Engineer: The target is a Brassicaceae protein with a bifunctional inhibitor/plant lipid transfer protein/seed storage helical domain, and the design is a 90-residue minibinder.

Target sequence: MAHPCGRTFLSALIQLVPCRPSVAPFSTLSPNMLCCAAIKTLGQPCLCVLAKGPPVAGVDRTLALQLPGKCSANFPPCDMLKVVKPVL

Starting binder: SKFLNELNNYLQKPLLIMMEVIKENPDLTVEEVVKITNGQVDEEEREKFKDVIGGASEDLVIFLLKLYREDPEEFERKYEEFKAEVEANQ

Backbone model:
């Protein structure tokens, strides 16, 4: 079974580093070109797996989930309800 | 991509060194470990990536080491996968 990111977990996190300025808490910055390229390369399933993971310091999850729209990627929303259901 | 391969290669050895220091020094904070090992980072390579990640390479390493401290065995498994990927792309 292929990992949804098509690469290792650490490599996917590292690829998203250019996005950090645009997803910092209270940031108003638009994502730069490298960030948007990473979003489009990793794809929606990968980003959803990362969004379901542990909190990432310096990353506002709400802003991170808005990145595909800001990058003109037409990704459907992640199914966050399944994550909440297993916890309860 | 070529940039991702270069960034991964830049981080591979520093991450390994810092993980070893954390194992040998459980009383040090992650920030202290990064300070102790800072001289093992290639300054020319750091400058190469600075403009792209806005000086965030140190912050990324701190974040990754905090993940390591939270679950060392799982992180080591992820690190071995990462190392194999880096070596395959050389």

What is the site like?

Analyst: It is largely nonpolar, with target Phe9, Leu10, Ile14 and Val17 beside the polar Thr8 and Ser11. Binder helices 1, 3, 4 and 5 cover it. Every structure and binding effect here is computed, not measured. Each variant is compared with the template, the best design so far, and every change is in the binder.

Engineer: Would Leu60 to Tyr with Glu85 to Lys hurt the binder's grip?

Analyst: Yes, predicted binding falls sharply, with no reliable pose. In the template, Leu60 in helix 4 rests against target Val17, and Glu85 in helix 5 hydrogen-bonds to target Thr8 and Ser11. Lysine cannot accept those bonds, a plausible cause, though the tyrosine may contribute.

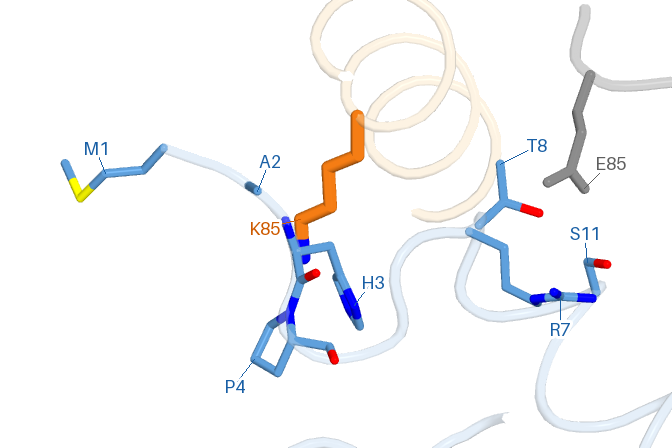
Glu85 to Lys, overlaid on the template's pose near target Arg7, Thr8 and Ser11, with the old side chain gray, the new one orange and target residues blue. Each close-up shows one of several predicted models, with close polar atoms joined by dashes; a bond that most other predictions lack is treated as absent in the text.

Engineer: Tell me plainly whether Ile53 to Thr with Leu67 to Ile helps or harms.

Analyst: It harms predicted binding, and the pose becomes uncertain. Ile53 in helix 3 lies against target Val17, while Leu67 in helix 4 only grazes target Leu13. Smaller, polar threonine may suit the valine poorly, but the two effects cannot be separated.

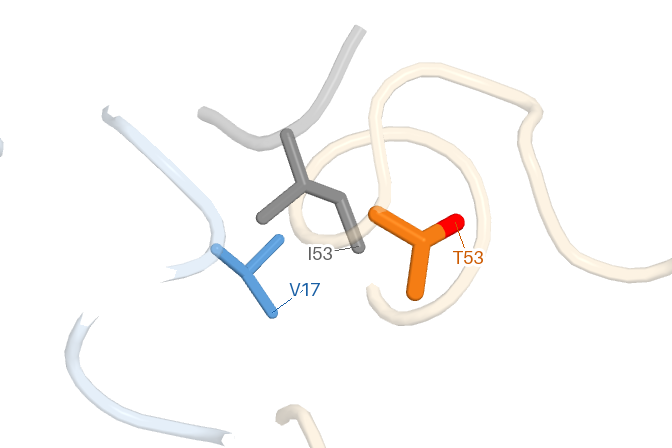
Ile53 to Thr, overlaid on the template's pose beside target Val17.

Engineer: Would you expect Gln12 to Glu with Asn25 to Lys to help engage the target?

Analyst: No, it should hinder engagement, and no dependable pose emerges. Neither Gln12 in helix 1 nor Asn25 in a loop keeps a steady hold on the target, so contacts don't explain the loss.

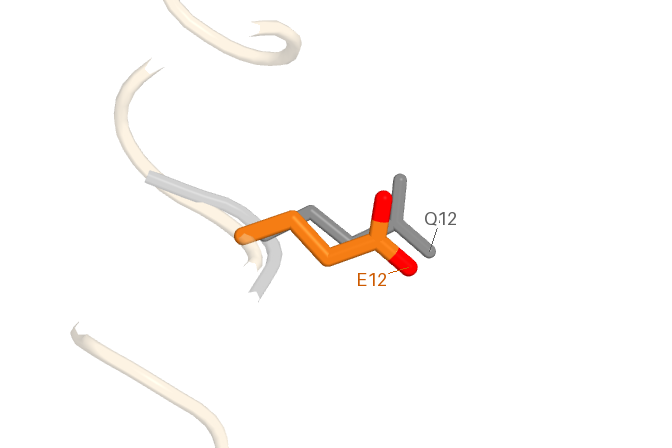
Gln12 to Glu, overlaid on the template's pose, with no target residue near enough to draw.

Engineer: Does Leu60 to Ile with Phe82 to Leu bind less well than the template?

Analyst: Yes, far less well in the prediction, which cannot place it with confidence. Phe82 in helix 5 spans target Leu10, Ser11 and Ile14, and leucine probably covers less of that surface. Isoleucine at 60 could also fit differently against target Val17.

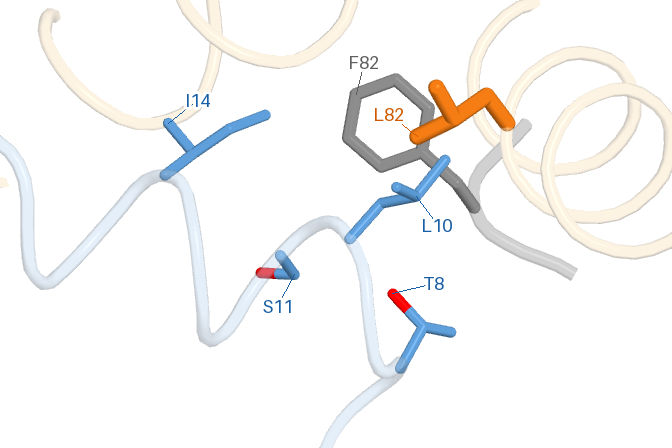
Phe82 to Leu, overlaid on the template's pose among target Thr8, Leu10, Ser11 and Ile14.

Engineer: Would Glu31 to Asp with Ile53 to Thr weaken the grip?

Analyst: Yes, modelled binding weakens and the placement is again unreliable. Glu31 in helix 2 has no lasting target contact, whereas Ile53 meets target Val17. Suspicion falls on the recurring threonine, though it is not tested alone.

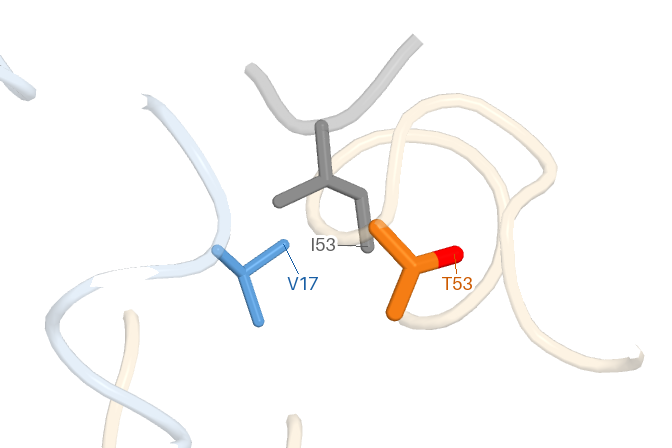
Ile53 to Thr, overlaid on the template's pose next to target Val17.

Engineer: Does Gln40 to Arg help or harm?

Analyst: It helps predicted binding greatly, and this variant becomes the template. Position 40 in helix 2 makes no steady target contact with either side chain, yet the pose shifts. In helix 1, binder Leu4 leaves target Gln15 for Ala37 and Ala38, and binder Leu7 moves from target Ile14 to Pro18. Binder Val52 loses target Leu34. The new nonpolar pairings may underlie the gain, but how arginine brings them about is unclear.

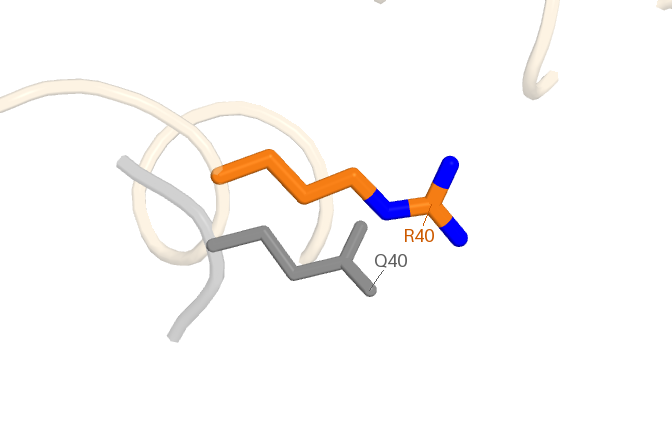
Gln40 to Arg, with no target residue close enough to show.

Engineer: Should Ile53 to Thr with Lys78 to Arg improve engagement?

Analyst: No, it should hinder it severely. Position 53 only skims target Val17 before and after, and position 78 in helix 5 stays against target Phe9. Elsewhere, binder Gln12 gains a hydrogen bond to target Ser11 and binder Phe82 reaches target Ile14, but binder Leu11 loses target Val17 and binder Val52 loses target Pro18. Those losses may outweigh the gains.

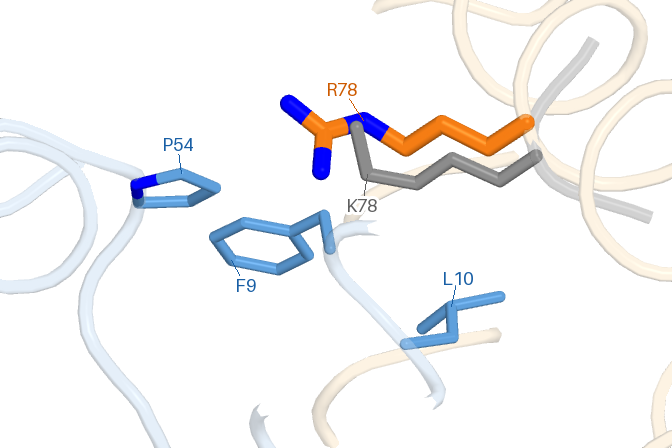
Lys78 to Arg, with target Phe9, Leu10 and Pro54.

Engineer: Is Leu7 to Asp with Phe63 to Tyr a weaker binder than the template?

Analyst: Yes, it is predicted to be weaker. Leu7 sits against target Pro18, whereas aspartate merely brushes target Gln15. Tyrosine at 63, in helix 4, keeps target Phe9, Pro54 and Val56 but loses Pro55. Binder Asn8 and Gln12 pick up contacts, but binder Phe3 and Leu4 release target Leu34, Ala37 and Ala38. A charge in this greasy stretch may unseat the start of helix 1, although the hydroxyl could also cost something.

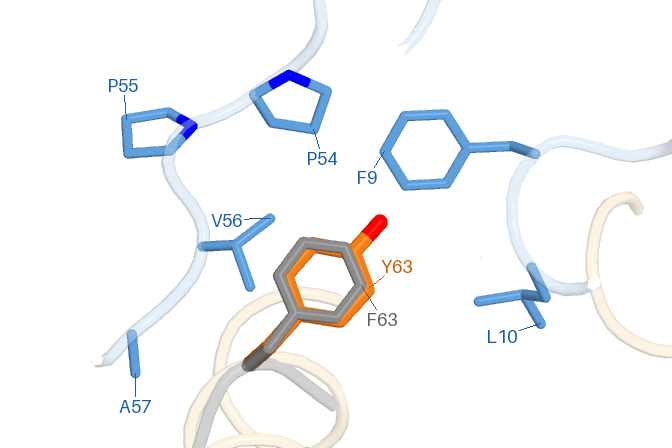
Phe63 to Tyr, with target Phe9, Leu10 and Pro54 through Ala57.

Engineer: Would Leu60 to Phe with Lys78 to Gln hurt the grip?

Analyst: No, it is predicted to improve it, and both changes join the template. Leu60 reaches target Leu13 in the template's pose, while phenylalanine spans Leu13, Ile14 and Val17. Position 78 trades target Phe9 for Leu88. Among other adjustments, the backbone of binder Gly55 gains a hydrogen bond to target Arg20, and binder Glu81 loses target Thr8. A ring covering more nonpolar surface is an appealing explanation, but neither change is isolated. The earlier tyrosine differs in its hydroxyl, its template and its accompanying change.

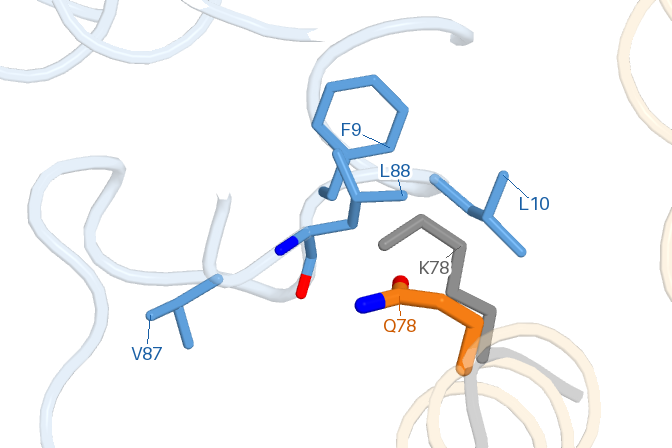
Lys78 to Gln, with target Phe9, Leu10, Val87 and Leu88.

Engineer: Put plainly, does Leu11 to Ile with Glu81 to Val help or harm?

Analyst: It does great harm to predicted binding and leaves no trustworthy pose. Leu11 in helix 1 nestles against target Ile14 and Val17, while Glu81 in helix 5 is only marginally near target Thr8 and Leu88. Both replacements branch close to the backbone, which helices tolerate less well, and isoleucine may also be the wrong shape for that spot.

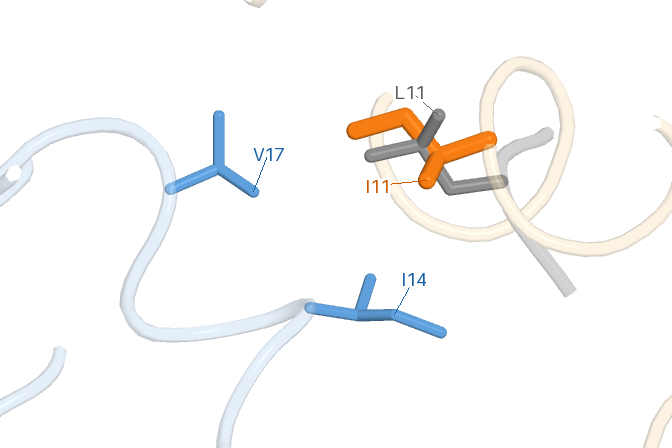
Leu11 to Ile, with target Ile14 and Val17.

Engineer: Would you expect Leu4 to Phe with Ala56 to Asp to aid engagement?

Analyst: No, it should hinder it badly, and the pose is unresolved. Leu4 fits against target Pro18 and Ala38, and Ala56 in helix 4 against target Val17 and Arg20. The ring may be too bulky, or aspartate may put a charge against the valine, even with an arginine nearby.

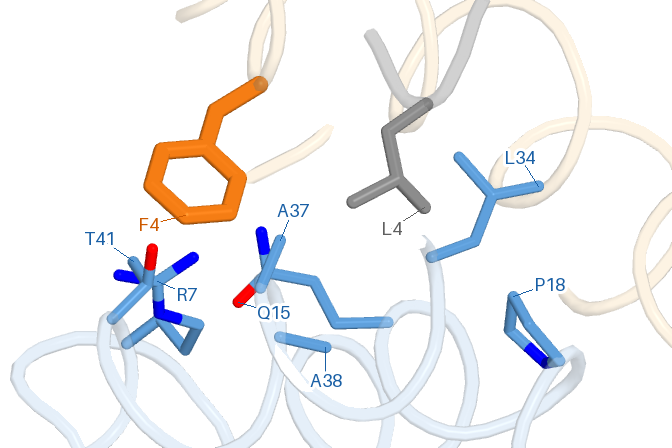
Leu4 to Phe, overlaid on the template's pose near target Gln15, Pro18, Leu34, Ala37 and Ala38.

Engineer: Does Ala56 to Glu with Glu85 to Ile bind less well?

Analyst: Yes, much less well by prediction, with no convincing pose. Isoleucine cannot make Glu85's hydrogen bonds to target Thr8 and Ser11. Glutamate also brings bulk and charge to where Ala56 meets target Val17 and Arg20. Either could account for the drop.

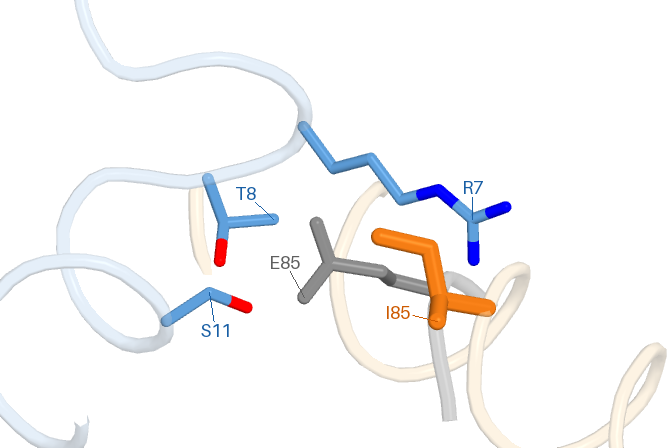
Glu85 to Ile, with target Arg7, Thr8 and Ser11.

Engineer: Would Leu15 to Lys with Leu67 to Met loosen the grip?

Analyst: Yes, the modelled loss is large and the placement doubtful. Leu15 in helix 1 covers target Leu10 and Ile14, while Leu67 has no consistent target contact. Burying a charge against those nonpolar residues seems the likelier problem, though methionine could disturb the binder's own packing.

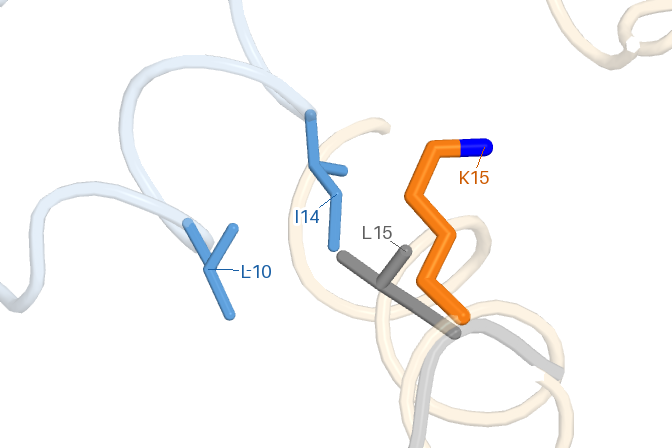
Leu15 to Lys, overlaid on the template's pose beside target Leu10 and Ile14.

Engineer: Is Lys48 to Arg a help or a harm?

Analyst: Neither, really. Predicted binding is about the same, so the template stays. This helix 3 position keeps its positive charge and has no stable target contact in either form.

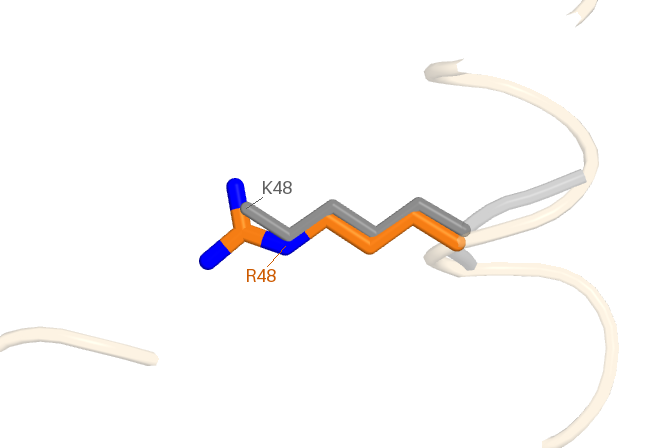
Lys48 to Arg, with no target residue within drawing range.

Engineer: Would you expect Gln12 to Glu alone to help?

Analyst: No, it should hinder engagement. Gln12 lightly touches target Ser11 and Ile14, and glutamate keeps only the faint Ile14 contact, while binder Leu4 regains target Ala37. A negative charge may be unwelcome at this nonpolar rim. That fits the earlier variant carrying it, though such light contacts are thin evidence.

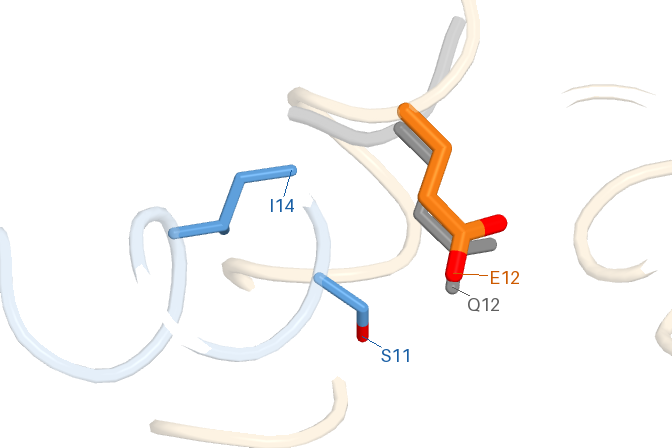
Gln12 to Glu, with target Ser11 and Ile14.

Engineer: Does Glu24 to Ala with Ser57 to Phe bind less well than the template?

Analyst: No, it is predicted to bind better, and both changes are kept. Neither position 24 in helix 1 nor position 57 in helix 4 steadily touches the target, before or after, so contacts leave the gain unexplained.

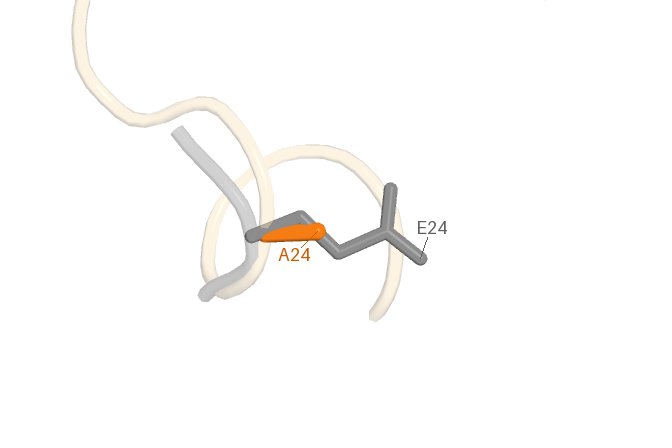
Glu24 to Ala, with no target residue near enough to appear.

Engineer: Which design is best overall?

Analyst: That one, carrying Glu24 to Ala, Gln40 to Arg, Ser57 to Phe, Leu60 to Phe and Lys78 to Gln. Its predicted binding is far better than the starting design's, and its modelled interface is confident.

Final binder: SKFLNELNNYLQKPLLIMMEVIKANPDLTVEEVVKITNGRVDEEEREKFKDVIGGAFEDFVIFLLKLYREDPEEFERQYEEFKAEVEANQ

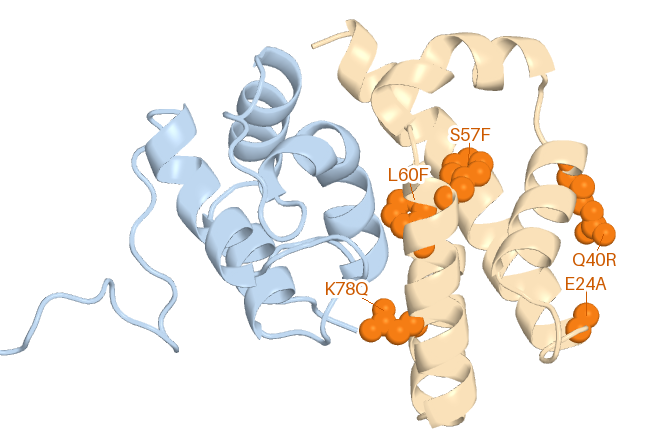
The final complex, with the target pale blue, the binder pale orange and side chains that differ from the start as orange spheres.

Engineer: What does this target want from a binder?

Analyst: The predictions favor broad nonpolar coverage. Binder Leu11, Leu15, Met19, Phe60 and Phe82 cover the target's patch of Leu10, Leu13, Ile14 and Val17. Binder Phe3, Leu4, Leu7 and Val52 take the surface formed by target Pro18, Leu34, Ala37 and Ala38, and binder Phe63 meets target Phe9 and the Pro54 to Val56 loop.

Polar anchors flank that core. Binder Glu85 hydrogen-bonds to target Thr8 and Ser11. Target Arg20 forms a salt bridge with binder Asp59 and hydrogen bonds with the backbone of binder Ile53 and Gly55, beside the small Ala56. Arg40 is also favored, apparently indirectly.

The predictions argue against glutamate at binder position 12. Less certainly, because these changes come in pairs, they discourage charges at 7, 15 and 56, threonine at 53, reshaping Leu4, Leu11 or Phe82, and giving up Glu85.